An exposed β-strand poses a double problem for a binder: its backbone offers hydrogen bonds that demand precise alignment, while the side chains around it need partners of matching shape and polarity. The Toprim domain of ribonuclease M5 1 from Ligilactobacillus salivarius presents such a strand, set among hydrophobic and charged groups. All structures and binding outcomes described here come from computational prediction, not from measurement.

Target sequence: KEVIVVEGKDDTKRIQMAVNADTLETRGSAISDETLDQIEDLYDKRGVIVFTDPDFSGEKIRKIITEAIPGVKHAFLTKHDAAP

Starting minibinder, 94 residues: PSERIVRRSIEAVRRVLSRRPGLRILSVRVRPDGDRVIIEFRFVDADGDPLTATVILARRGVLLLVVHVDPRKPFTEDDERLGQEIIRALLRVQ

Here is the predicted structure of the unmutated complex.
Amino acid sequence: KEVIVVEGKDDTKRIQMAVNADTLETRGSAISDETLDQIEDLYDKRGVIVFTDPDFSGEKIRKIITEAIPGVKHAFLTKHDAAP
Amino acid sequence: PSERIVRRSIEAVRRVLSRRPGLRILSVRVRPDGDRVIIEFRFVDADGDPLTATVILARRGVLLLVVHVDPRKPFTEDDERLGQEIIRALLRVQ
Repeated sequence: KEVIVVEGKDDTKRIQMAVNADTLETRGSAISDETLDQIEDLYDKRGVIVFTDPDFSGEKIRKIITEAIPGVKHAFLTKHDAAP
Repeated sequence: PSERIVRRSIEAVRRVLSRRPGLRILSVRVRPDGDRVIIEFRFVDADGDPLTATVILARRGVLLLVVHVDPRKPFTEDDERLGQEIIRALLRVQ
């Protein structure tokens, strides 16, 4: 089962509203080499999907991970607060 | 999600995809999954490379998963822009 890499806990909650999946949280856009090693290991063993918001921090995270692991899959999420 | 929201979501994604020259939609499949609806778009881009965009419509959110069918093909900046355009269009559905 693939692991979804996200920035933080709020993102984990948002993903789990849509799918039942394990997440790995980077806790910001300054991704350590240790975290990248974890992501690479997960990619080799399970597969990795990157999810981030379409903002500056999220795009930075996506680019860093894609540069390190070009074969990752990509997810995008939006939230609707309004109800009819 | 309502039938109207599902239909409008499909229309929104089709519109985004139709604006890309050379892009062809191969199939659109809809299936319910509990209180969610899953919409799978299979298509080829201008280079002839197959892609899948999977939209998961949930009560409080939409998840879009963009996947190259060939695992050797890297995700490009153009693919990222396409994903951003799709999710932005889905945001307007309500």

In the starting model, the binder's fourth strand pairs with the target, V62, L64 and V66 making backbone hydrogen bonds to target T78, F76 and H74, respectively. The binder's second helix lies over the same stretch. Each step makes substitutions in the parent, meaning the best design so far, and is judged against it.

The first step is F75L, and the modelled interface deteriorates sharply. In the parent, this loop phenylalanine rests against target H74 and F76; with leucine, the binder cannot be placed reliably. Leucine is also hydrophobic, so the size and flat face of the ring probably matter.

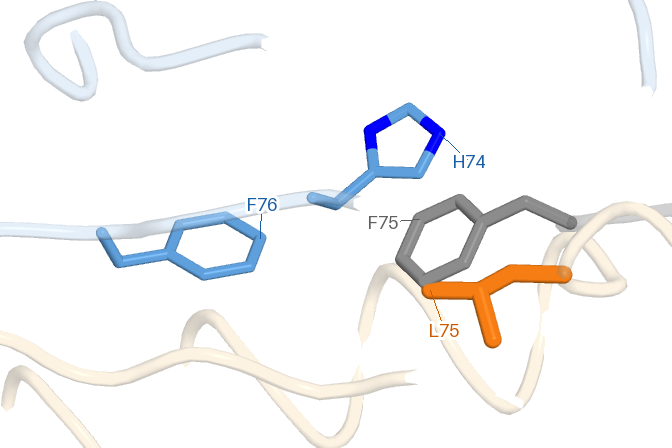
F75L laid onto the parent's pose, with the old side chain in gray, the new one in orange and target H74 and F76 in blue. Only one of the repeated predictions is pictured each time, with dashes for its possible hydrogen bonds; only those that persist from model to model count as bonds in the text.

L90Y leaves the modelled interface about as it was. The leucine, on the second helix, has no consistent partner, whereas tyrosine reaches target T78. An added contact need not bring an advantage, and the parent keeps L90.

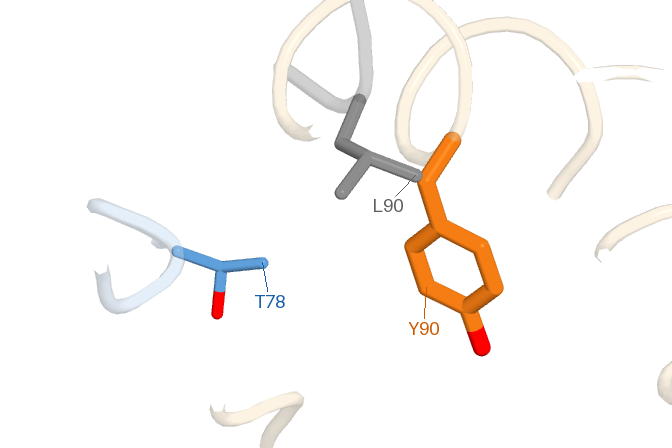
L90Y beside target T78.

With R60I, the modelled interface deteriorates. The loop arginine lies against target M17, and the variant has no dependable pose. A long, flexible side chain with a charged tip may suit this loop better than a short, branched hydrocarbon.

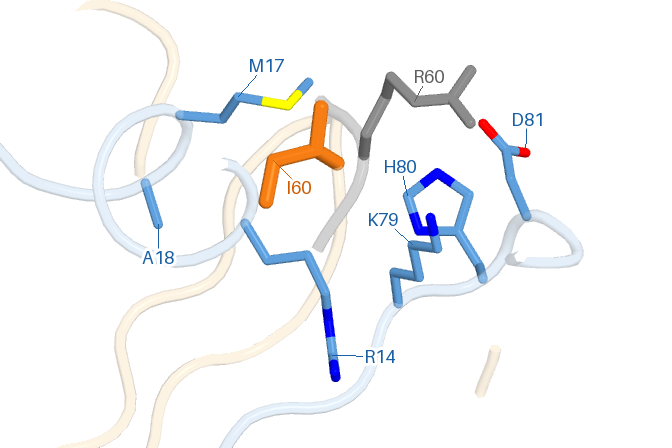
R60I among target R14, M17, A18 and K79 to D81.

E80L makes little difference to the modelled interface. On the second helix, glutamate forms a salt bridge with target R62 but sits near the negative E59. Leucine touches both of these and target F76. Losing attraction and repulsion together, while adding some packing, may amount to an even trade. E80 stays.

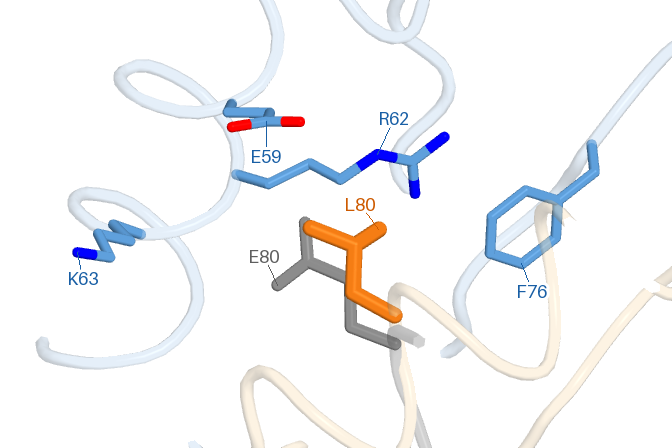
E80L with target E59, R62, K63 and F76.

The modelled interface also holds steady with V62I, which is not kept. Either residue contacts target T78 and hydrogen-bonds to it through the backbone. Both are β-branched and suit a strand, so the extra carbon appears to add little.

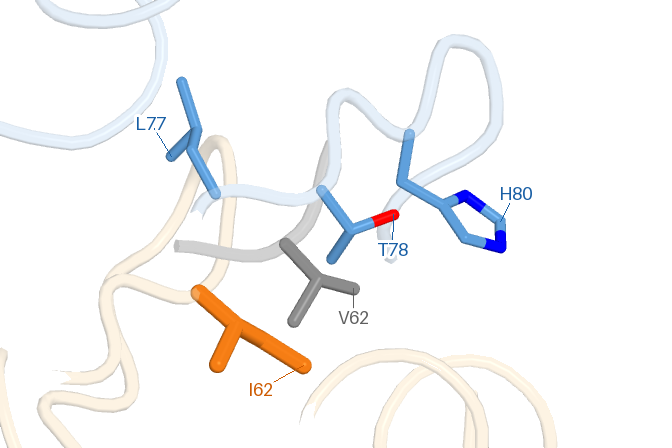
V62I next to target L77, T78 and H80.

Q84L causes the modelled interface to deteriorate. Glutamine on the second helix meets target P54 and F76, but with leucine the binder's placement becomes uncertain. Although both partners are nonpolar, hydrophobicity alone seems insufficient here, and shape or a polar end may count.

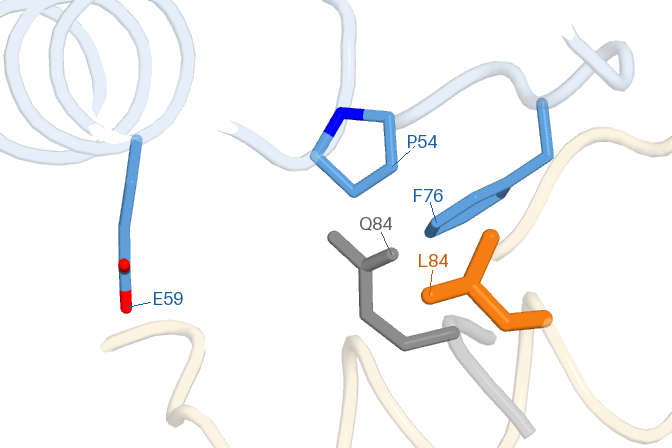
Q84L with target P54, E59 and F76.

With P74E, the modelled interface improves. The loop proline makes no lasting contact, while glutamate settles against target T66, despite the nearby negative charge of target E67. The benefit could come from this contact or from releasing proline's constraint on the backbone. The variant becomes the parent.

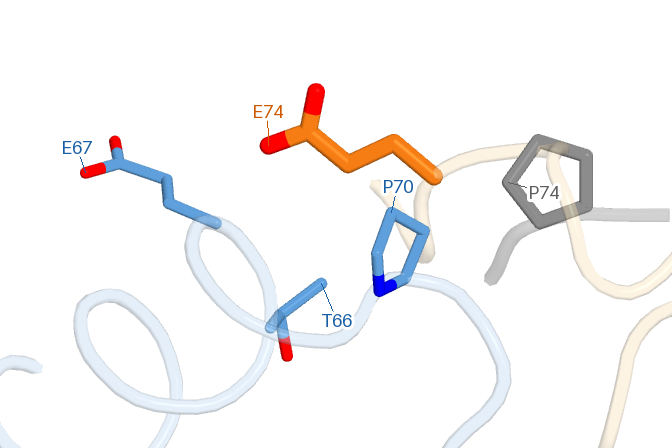
P74E near target T66, E67 and P70.

V67H has no appreciable effect on the modelled interface. Histidine, like valine, leans from the fourth strand onto target K73. Meanwhile binder E74 loses both its contact with target T66 and its unfavorable proximity to E67, changes that may offset each other. The parent is unchanged.

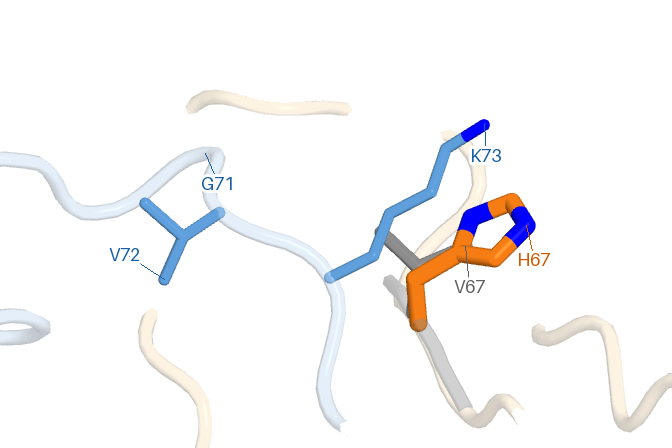
V67H alongside target G71, V72 and K73.

The modelled interface deteriorates on making G83A. Glycine in the second helix only grazes target F76. Alanine makes fuller contact, but binder V66 loses its packing against that ring, as does binder E80 against target R62. Even a methyl group may wedge the surfaces apart here.

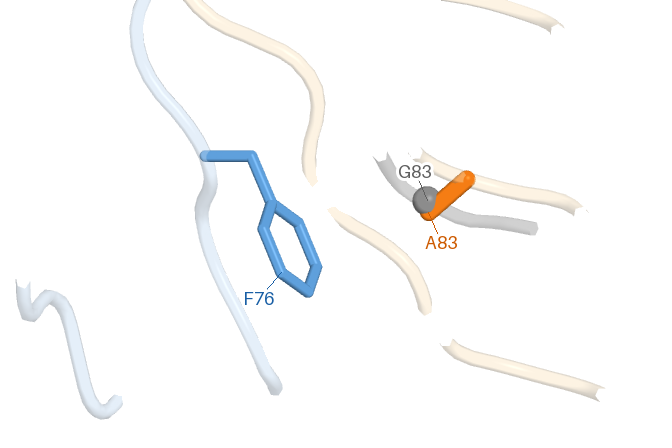
G83A facing target F76.

G61A makes the same exchange in the fourth strand, and the modelled interface improves. Glycine only brushes target A18 and T78 to H80. Alanine rests on A18, and binder A58 now does too, suggesting that this methyl fills available space. A61 joins E74 in the parent.

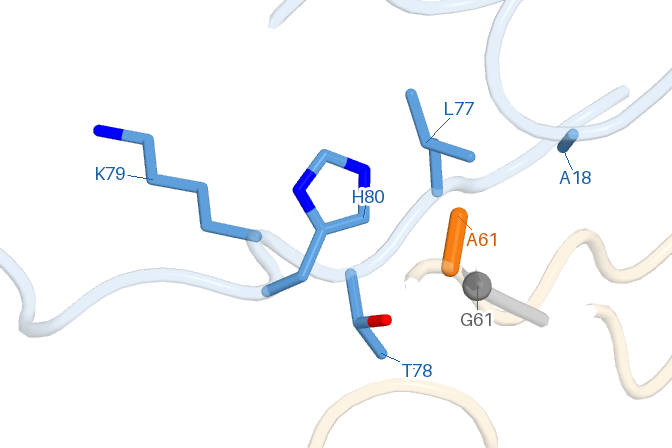
G61A with target A18 and L77 to H80.

Combining L63M, G83I and Q84V makes the modelled interface deteriorate severely. In the parent, L63 contacts target V19 and L77, G83 skims F76, and Q84 meets P54 and F76; the variant finds no reliable arrangement. Since alanine at binder position 83 is already unfavorable, isoleucine is a plausible cause, though the effects cannot be separated.

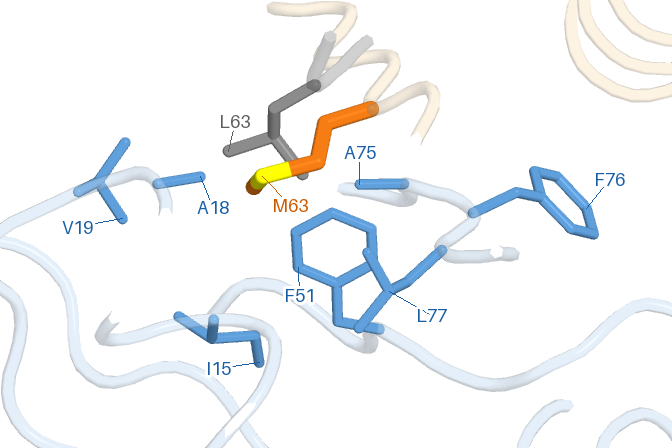
L63M among target I15, A18, V19, F51 and A75 to L77.

With A58V, R60Y and F75Q, the modelled interface again deteriorates greatly. The parent has A58 against target A18, R60 just reaching H80 and D81, and F75 against H74 and F76. The variant's pose is too uncertain to assign contacts. Removal of the F75 ring echoes the first step, but either other substitution may contribute.

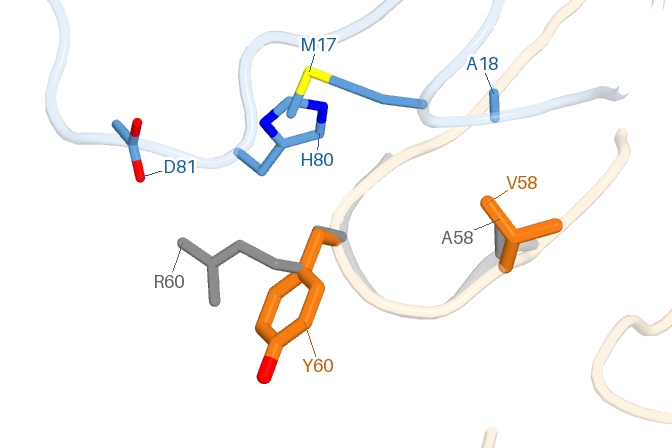
R60Y and A58V laid onto the parent's pose, near target M17, A18, H80 and D81.

R36N, K73R and E74R together bring a large deterioration in the modelled interface. N36, on the second strand, gains a hydrogen bond to the backbone of target A18, but binder A61 loses its contact there. Binder position 73 remains marginal to target P70, and R74 scarcely reaches target T66, where glutamate had packed. The new bond apparently cannot compensate for what is lost.

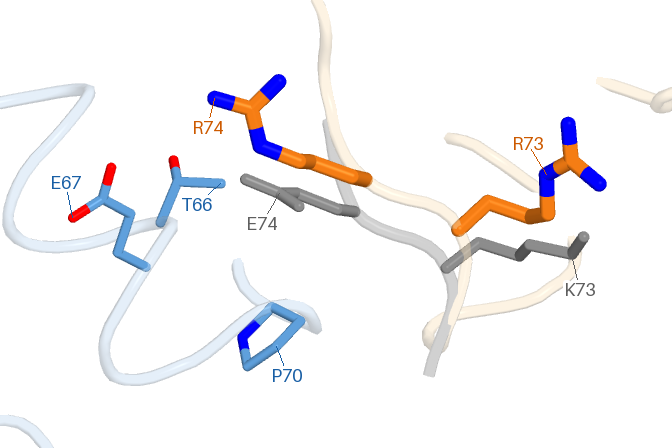
E74R and K73R with target T66, E67 and P70.

When L65I, Q84Y and L91D are made together, the modelled interface improves. On the fourth strand, I65 retains target I49 and exchanges A75 for K73. On the helix, Y84 keeps target P54 and F76, and D91 keeps T78. Tyrosine offers a broad ring suited to proline and phenylalanine, plus a polar tip that leucine lacks, but the credit belongs to the set. All three are carried forward.

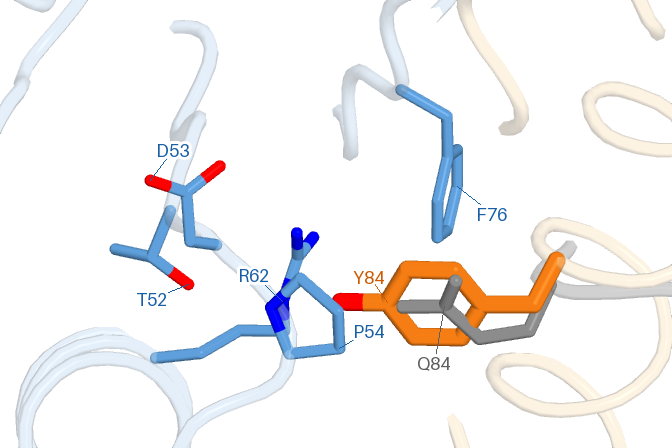
Q84Y with target T52 to P54, R62 and F76.

R60K, V66L and I87N follow, and the modelled interface deteriorates. K60 still touches target M17. L66 preserves the backbone bond to target H74 but leaves F76. N87 stays against F76 while replacing packing on target L77 and T78 with hydrogen bonds, and binder V62 loses a bond to T78. Polar groups must shed water to make such bonds, so they may be poor replacements for nonpolar packing.

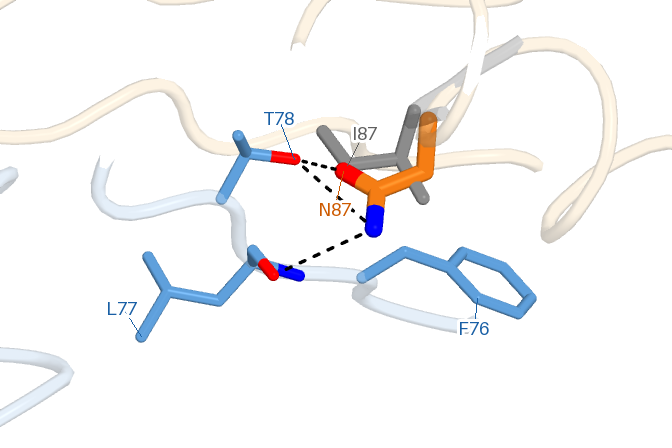
I87N beside target F76, L77 and T78.

V67H is made in the current parent, and the modelled interface improves. Histidine again replaces valine against target K73, while elsewhere binder Y84 gains a hydrogen bond to target E59. The local contact does not explain the gain, but the earlier, neutral V67H step had no Y84, suggesting that the effect depends on the surrounding sequence. H67 is kept.

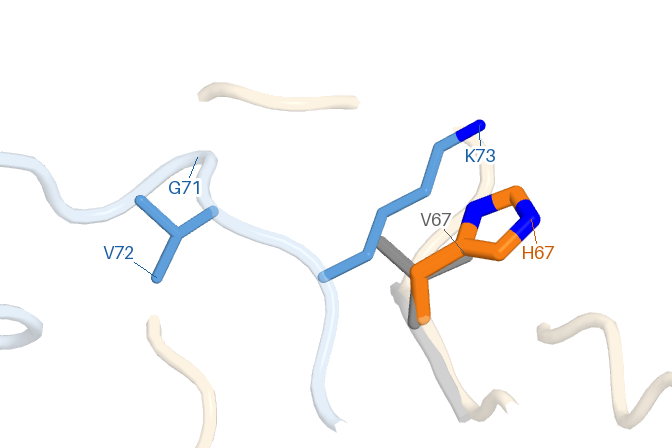
V67H with target G71, V72 and K73.

Under A61G, H67D and F75M, the modelled interface deteriorates steeply. Glycine gives up alanine's contacts with target M17 and A18, although D67 still meets target K73 and M75 still meets H74. New hydrogen bonds from binder Y84 to target R62 and from binder D91 to the target K79 backbone do not rescue it. Earlier single substitutions make the lost methyl and the lost phenyl ring likely contributors.

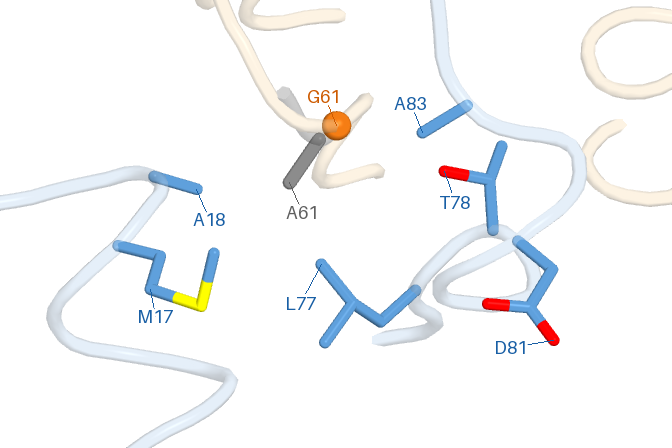
A61G among target M17, A18, L77, T78, D81 and A83.

Y84E leaves the modelled interface essentially level. Glutamate retains target F76 but loses P54, and puts a like charge near target E59 in place of a hydrogen bond. These changes look unfavorable, yet binder F75 regains contact with target F76, which may compensate. The parent retains tyrosine, although a ring is evidently not essential here.

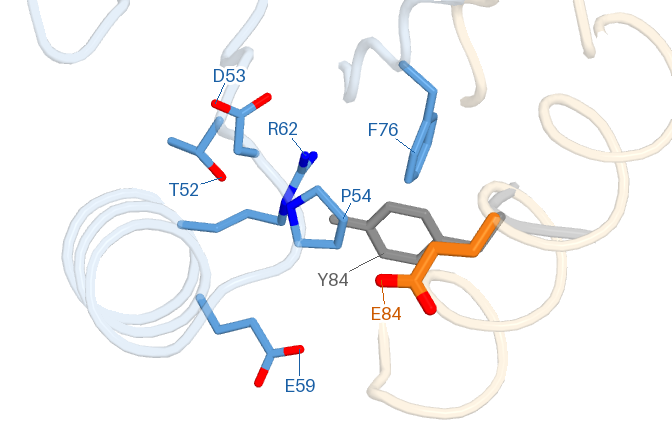
Y84E near target P54, E59, R62 and F76.

I56Q, V62A and Y84W jointly make the modelled interface deteriorate. Q56, on the third strand, hardly reaches target V19, which isoleucine had covered. A62 keeps its backbone bonds to target T78 but loses the packing. W84 spans target D53, P54 and F76 without the bond to E59. Although binder D91 gains a bond to the target K79 backbone, binder A58 parts from target A18, and binder R60 and A61 from M17. Looser packing around target M17 to V19 is one plausible explanation.

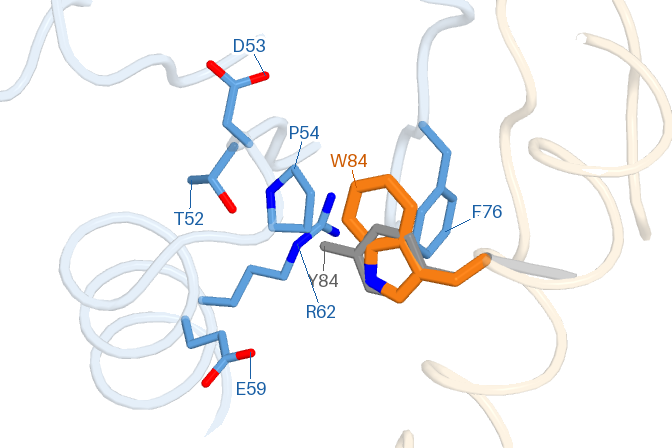
Y84W near target D53, P54, E59, R62 and F76.

The best design overall is the parent produced by the second V67H step. It carries G61A, L65I, V67H, P74E, Q84Y and L91D, and its modelled interface is confidently predicted and greatly improved over the start.

Final sequence: PSERIVRRSIEAVRRVLSRRPGLRILSVRVRPDGDRVIIEFRFVDADGDPLTATVILARRAVLLIVHHVDPRKEFTEDDERLGYEIIRALDRVQ

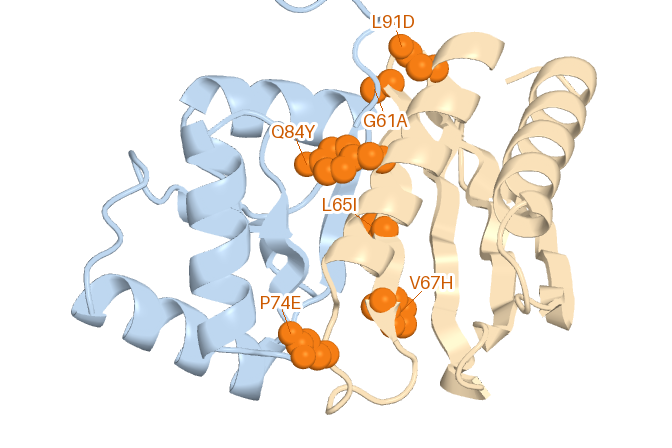
The whole final complex, with the target in pale blue, the binder in pale orange and side chains that differ from the start as orange spheres.

For this target, the predictions favor a binder strand that pairs with target H74, F76 and T78 through V66, L64 and V62, with nonpolar L63 and I65 between them and I87 covering target F76 to T78 from the helix. Around target M17 to V19, they favor close packing by binder I56, A58 and A61, with arginine preferred to isoleucine at 60. The binder's loop does best with glutamate at 74 and phenylalanine at 75, and histidine at 67 helps in the presence of I65, Y84 and D91. Binder position 84 accepts tyrosine or glutamate, both polar at the tip, while 62, 80 and 90 tolerate isoleucine, leucine and tyrosine, respectively.

The predictions disfavor removing the ring at binder position 75, adding bulk at G83, or placing leucine at 84. The combined substitutions also suggest avoiding extra hydrogen bonds that come at the expense of established nonpolar packing.